The target is the toxin RelE from Actinomycetota, or possibly one domain of it, and the starting design is a 91-residue minibinder.

Target sequence: MSWTVGLASTARRDIDKLPPRLVSAVVEFIFGALARDPRRVGTPLRGDFEGQWSARRGDYRVLYMLDDHRGQIVVTRVGHRSQVYRPR

Starting binder sequence: SQLDRDLEKVVKNHMPDQSPKAKKLMKEALKVVDKDPAKAQKALEELIKEAGPDEVRNALRKTIQDDSLSEKMGLAALKVRIMFYEYMQRQ

All structures here are computer models, and every effect on binding is an estimate that no experiment has checked.

The binder sits on RelE mainly through its helix 5. Binder residues E71 and I64 (the latter from helix 4) rest against target P20. L78, I82 and Y85 form a largely nonpolar stripe, with L78 on target P20, V23 and V27, I82 on target L7 and I15, and Y85 on target V27 and F31.

Around this stripe, binder K79, R81 and E86 form salt bridges with target D16, E28 and R12, respectively. R81 also hydrogen-bonds to target S24, and E86 leans on target F31. Binder Q89 lies against target strand residues T4 and V5 and hydrogen-bonds to the V5 backbone.

Each variant makes one or more swaps in the binder and is compared with the reference, the best design up to that point. The starting design is the first reference.

Problem. Binder D67, in a loop, only grazes target R21. What does D67->M do?

Solution. The swap is predicted to improve binding. M67 lies against R21, while binder R81 loses its packing on target E28. Methionine's long, flexible side chain may suit the hydrocarbon stem of arginine better than a short aspartate does. This variant becomes the reference.

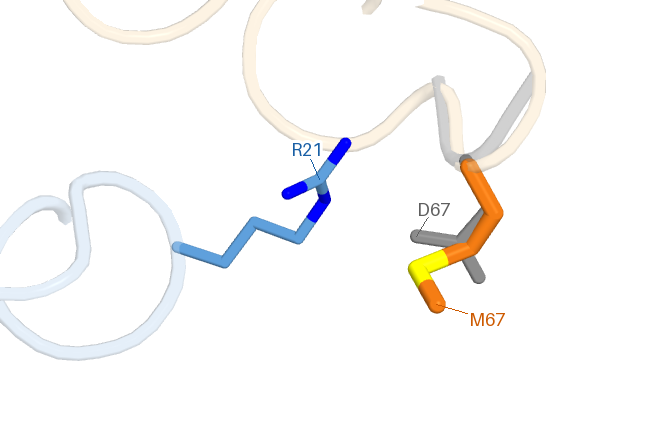
D67->M beside target R21, with the old side chain in gray, the new one in orange and target residues in blue. Each close-up shows one of several predicted models, with close polar atoms joined by dashes; the discussion ignores those that don't recur across predictions.

Problem. In the reference, binder K79 on helix 5 makes only slight contact with target D16. How does K79->N fare?

Solution. It is expected to be a much weaker binder, and its position on RelE becomes uncertain. So light a contact hardly explains this, though lisine's attraction to D16 may count even at a distance, and asparagine is less suited to a helix. K79 stays.

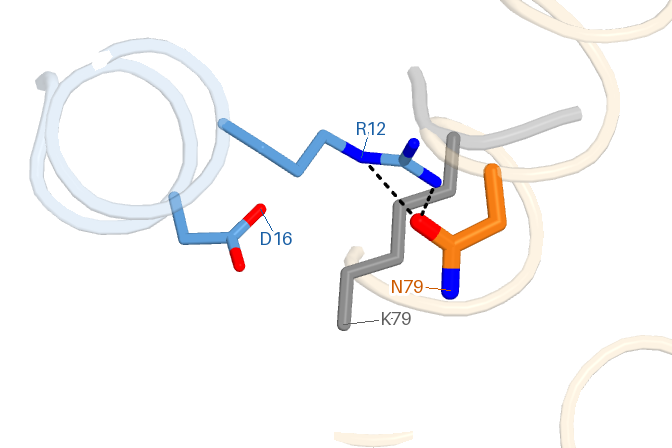
K79->N with target R12 and D16.

Problem. The backbone of binder loop residue L69 hydrogen-bonds to target R21. What follows from L69->H?

Solution. The swap is predicted to impair binding severely. H69 has no lasting contact with RelE. Binder M67 gains target P20, but L78 loses P20 and I82 loses target I15. Histidine has the same backbone atoms, so leucine's side chain probably helps hold the loop in place. The reference keeps L69.

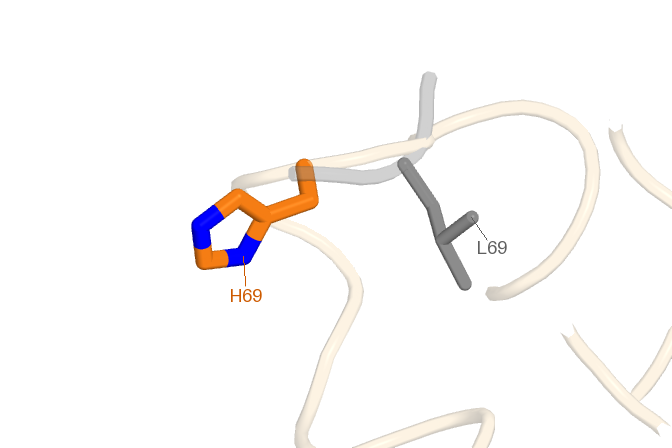
L69->H, with no target residue near enough to draw.

Problem. Binder Q89 on helix 5 touches target T4, V5 and F31 and hydrogen-bonds to the V5 backbone. What is the effect of Q89->N?

Solution. A far weaker binder is expected, with no reliable placement on the target. Asparagine keeps the amide but is one carbon shorter, which may leave the strand's backbone out of reach. Q89 is retained.

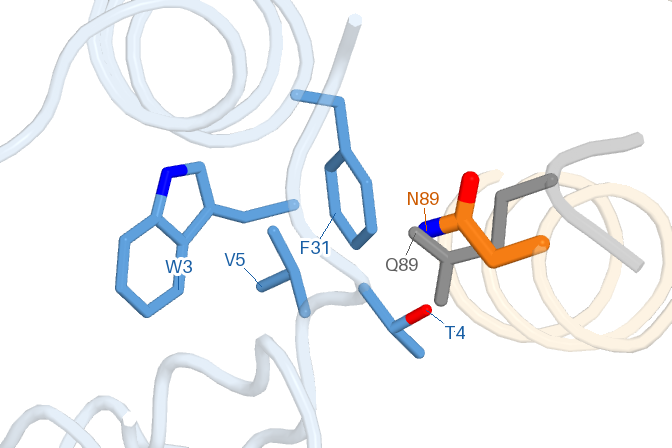
Q89->N with target W3, T4, V5 and F31.

Problem. On binder helix 5, E71 rests on target P20, while E86 pairs with target R12 and touches F31. What happens with E71->Q and E86->K together?

Solution. The pair is predicted to impair binding greatly, and the model cannot settle on a complex. Lysine would put a positive charge beside R12, a plausible source of repulsion, but the two swaps cannot be judged separately. Neither is kept.

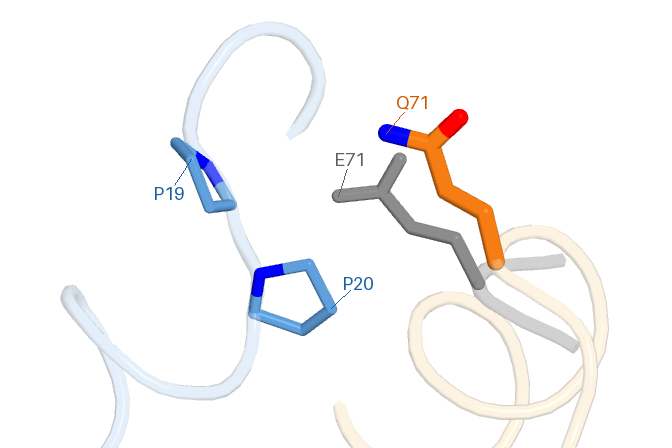
E71->Q near target P19 and P20, with the variant laid onto the reference pose.

Problem. Binder I64 on helix 4 makes a backbone hydrogen bond to target R21, and G74 on helix 5 just brushes target P20. What do I64->V and G74->L do together?

Solution. Predicted binding is about the same. V64 now meets target S24, and L74 lies on P20, but binder L78 loses its contact with that proline. The contacts seem to be traded without a net gain, and the reference stands.

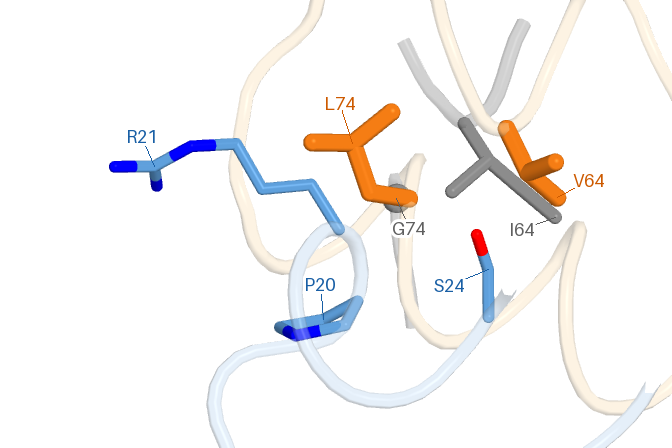
I64->V and G74->L with target P20, R21 and S24.

Problem. Binder L75 on helix 5 lies at the fringe of target D16 and P20. How does L75->Q compare?

Solution. This variant is expected to be a stronger binder. Q75 settles against P20. Glutamine can offer its carbon stem to the proline ring while presenting a polar tip, which probably suits the neighborhood of D16 better than leucine does. The reference now includes Q75.

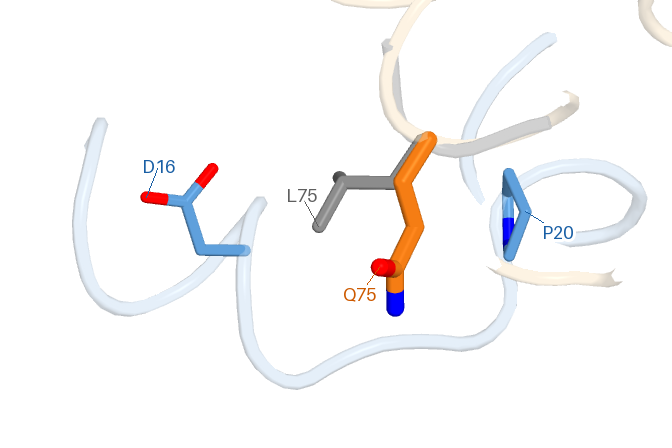
L75->Q with target D16 and P20.

Problem. Binder L78 covers target P20, S24 and V27, and binder E86 still contacts target R12 and F31. What comes of L78->I with E86->N?

Solution. Together they are predicted to impair binding sharply, leaving no dependable bound structure. Isoleucine branches closer to the backbone and may fit the surface poorly, while asparagine gives up the charge that pairs with R12. Either or both could be responsible, and both are dropped.

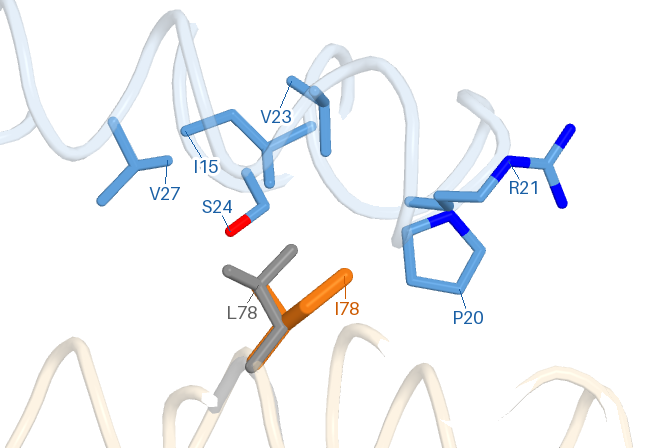
L78->I among target I15, P20, R21, V23, S24 and V27, with the variant laid onto the reference pose.

Problem. Binder Q65 on helix 4 has no consistent contact with RelE. What does Q65->E do?

Solution. Binding is predicted to be essentially unchanged. E65 only skims target R21, and although their charges are complementary, the encounter is apparently too slight to matter. The reference keeps Q65.

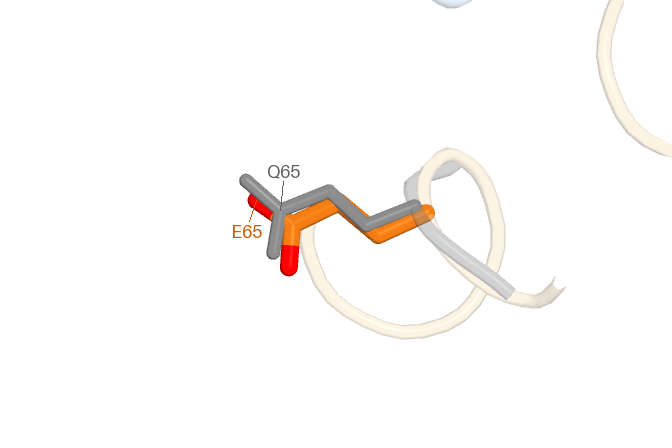
Q65->E, with no target residue close enough to be shown.

Problem. Binder Q89 sits against target T4 and V5, hydrogen-bonded to the V5 backbone. How does Q89->L fare?

Solution. The expected result is a much weaker binder that cannot be placed with confidence. Leucine has comparable bulk but no side-chain group for hydrogen bonding. Taken with Q89->N, this suggests the site needs both reach and a polar tip. Q89 stays.

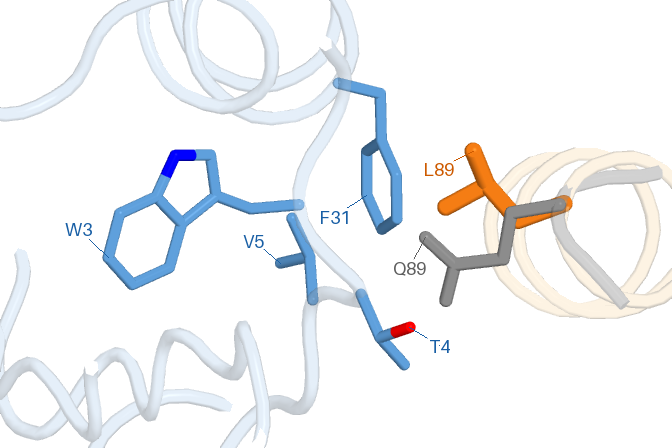
Q89->L with target W3, T4, V5 and F31.

Problem. Binder Q65 makes no regular target contact, and R81 on helix 5 forms a salt bridge with target E28. What happens when Q65->E is combined with R81->L?

Solution. The combination is predicted to improve binding. E65 hydrogen-bonds to target S24, and both L81 and binder R61 pack against that serine. Binder Q75 gains a hydrogen bond to the backbone of target D16, and L78 reaches target I15. Meanwhile, binder M67 leaves target R21, and E71 and Q75 leave target P20.

Since Q65->E alone made little difference, R81->L appears to matter, either by itself or in partnership with E65. The compact leucine may let the binder reseat around S24, outweighing the lost salt bridge. Both swaps enter the reference.

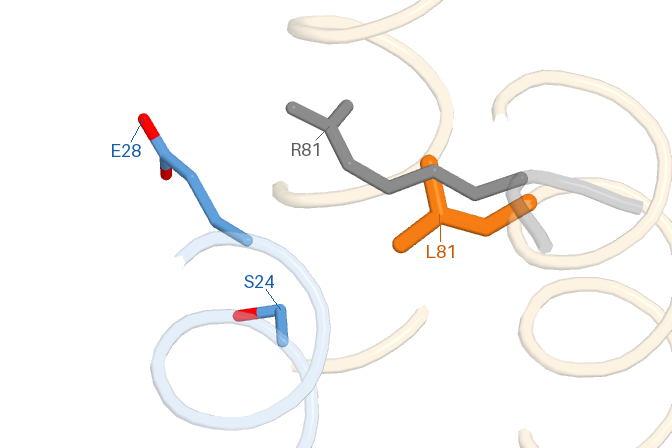
R81->L with target S24 and E28.

Problem. Binder I82, within helix 5, packs against target L7 and R12. What follows from I82->P?

Solution. A large loss of binding is predicted, and no convincing complex emerges. Proline lacks the backbone NH needed for helical hydrogen bonding, so it probably distorts the main binding helix as well as removing isoleucine's packing. I82 remains.

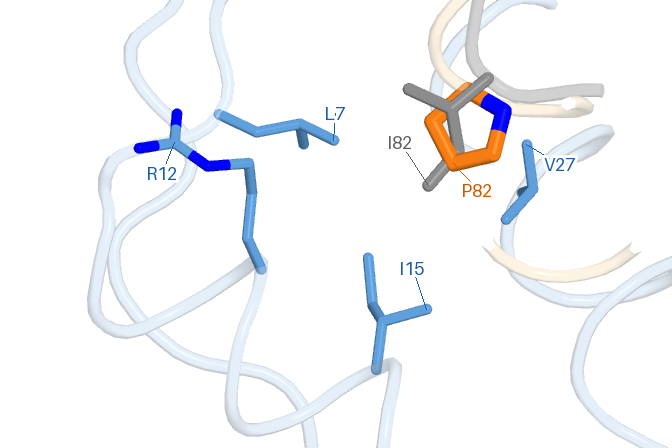
I82->P with target L7, R12, I15 and V27.

Problem. Binder Y85 on helix 5 lies across target V27, E28 and F31. What is the effect of Y85->F?

Solution. The variant is expected to bind about as well as the reference. F85 touches the same residues, and binder E86 regains its salt bridge with target R12. The aromatic ring seems to do the work, with little help from the hydroxyl. The reference keeps Y85.

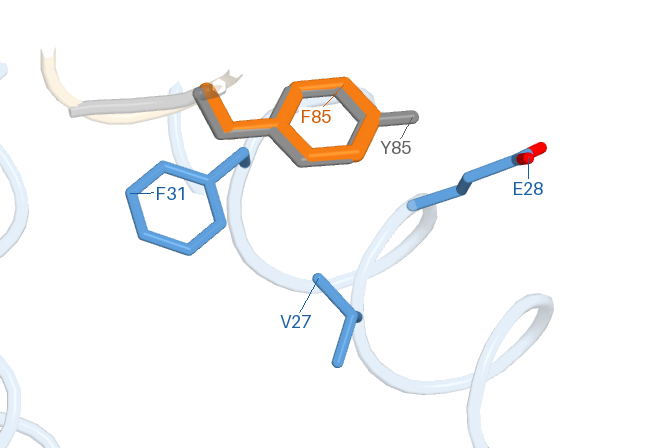
Y85->F with target V27, E28 and F31.

Problem. Binder R61 on helix 4 touches target S24, while Q89 meets target T4, V5 and F31 and bonds to the V5 backbone. What do R61->K and Q89->Y do together?

Solution. They are predicted to impair binding heavily, and the binder's placement becomes unreliable. A bulky tyrosine is unlikely to reproduce glutamine's hydrogen bond, in keeping with the other swaps at 89, but a contribution from K61 cannot be excluded. Neither is carried forward.

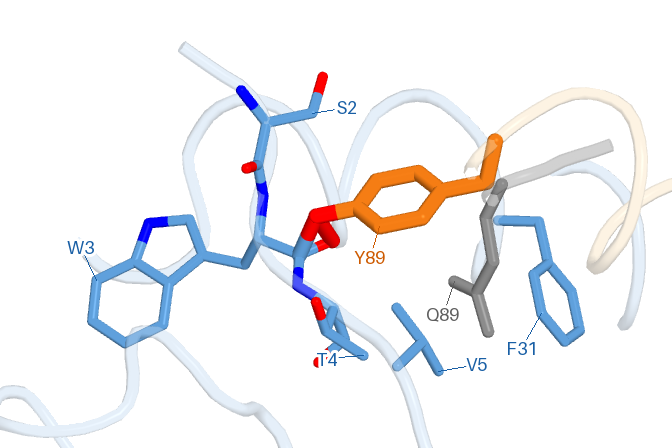
Q89->Y with target S2, W3, T4, V5 and F31.

Problem. Binder I82 contacts target L7 and R12, and Y85 contacts target V27, E28 and F31. How does I82->K with Y85->R compare?

Solution. This is expected to be a far weaker binder, with no well-defined position on RelE. Both swaps bring positive charge onto a mostly nonpolar patch near R12, which is probably costly, though their separate shares are unknown. The reference is unchanged.

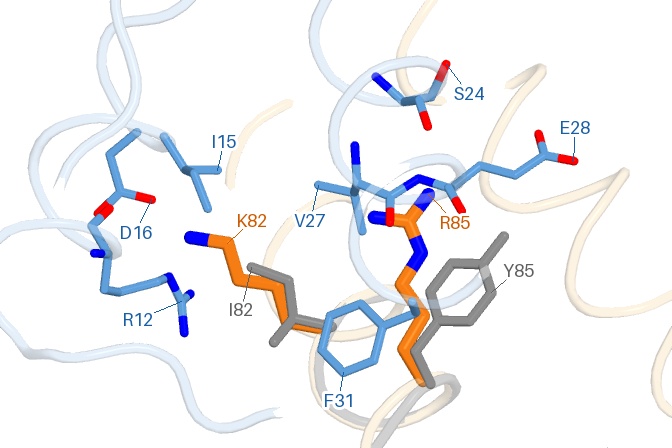
I82->K and Y85->R with target R12, I15, D16, S24, V27, E28 and F31, with the variant laid onto the reference pose.

Problem. Binder I82 rests on target L7 and R12. What does I82->M do?

Solution. It is predicted to impair binding substantially. M82 still touches L7 and reaches target V27 and F31, and binder E86 pairs with R12, but L81 comes away from target S24. These contacts do not readily explain so large a loss. Isoleucine's compact, branched shape may matter beyond its nonpolar character, and I82 is kept.

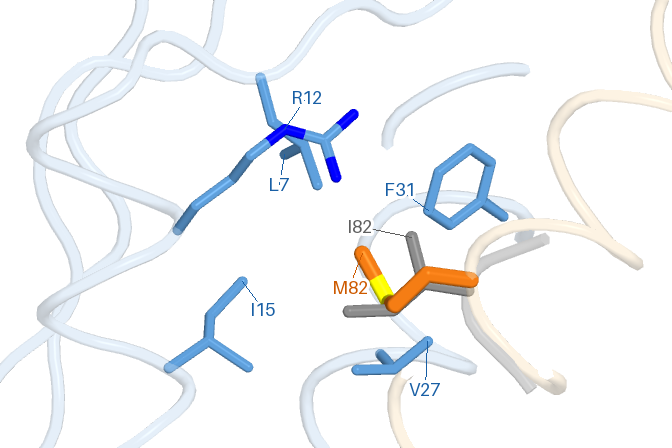
I82->M with target L7, R12, I15, V27 and F31.

Problem. Binder loop residue M67 now rests on target P20. What happens with M67->D, which restores the starting residue?

Solution. Little change in binding is predicted, although D67 holds no steady contact with RelE. Methionine's earlier advantage apparently depended on its surroundings and may have faded when it moved off target R21. M67 stays in the reference.

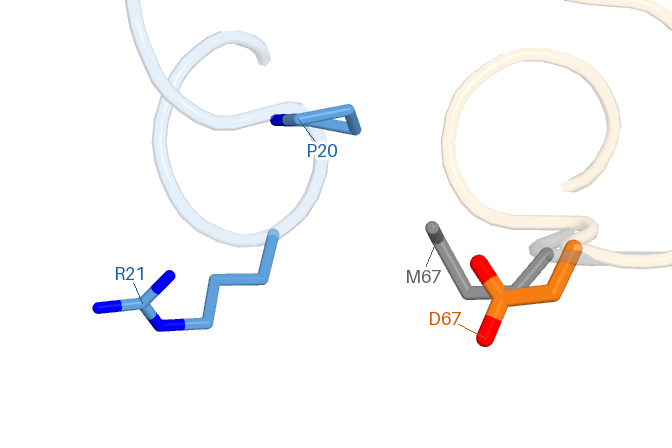
M67->D with target P20 and R21.

Problem. Binder L78 packs against target I15 and V23. How does L78->A fare?

Solution. A weaker binder is expected. A78 scarcely reaches V23. Binder L81 and I82 pick up target V27, and E86 pairs with target R12, while I82 loses R12. These adjustments probably cannot make up for the nonpolar surface that leucine covered. L78 is retained.

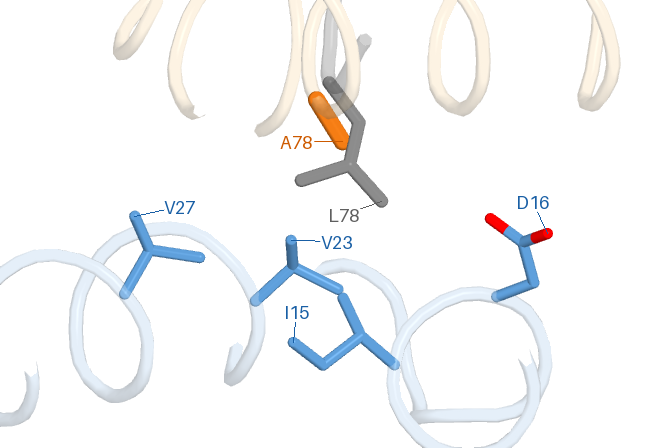
L78->A with target I15, D16, V23 and V27.

The best design overall carries Q65->E, D67->M, L75->Q and R81->L. It is predicted to be a much stronger binder than the starting design, and its interface is modeled with confidence.

Final binder sequence: SQLDRDLEKVVKNHMPDQSPKAKKLMKEALKVVDKDPAKAQKALEELIKEAGPDEVRNALRKTIEDMSLSEKMGQAALKVLIMFYEYMQRQ

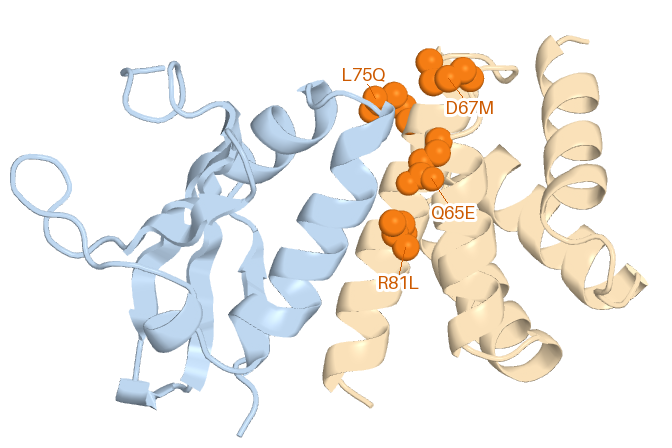
The whole final complex, with the target in pale blue, the binder in pale orange and side chains that differ from the start as orange spheres.

For this face of RelE, the predictions favor a helix with a closely fitted nonpolar stripe. That means leucine at binder position 78 against target I15 and V23, isoleucine at 82 against target L7 and R12, and tyrosine or phenylalanine at 85 over target V27, E28 and F31. Glutamine at 89 appears to supply the reach and polarity needed to bond to the backbone of target V5.

At the edges, the predictions favor binder Q75 beside target D16, and the pairing of binder L81 and E65 around target S24, even at the cost of the salt bridge to target E28. Binder K79 and L69 are worth preserving despite their modest direct contacts. So, more tentatively, is E86, which was only changed alongside other residues. Position 67 accepts methionine or aspartate in the final setting.

The predictions argue against shrinking binder L78, replacing I82 even with another nonpolar residue, putting proline or positive charges into the stripe, and shortening Q89 or removing its amide.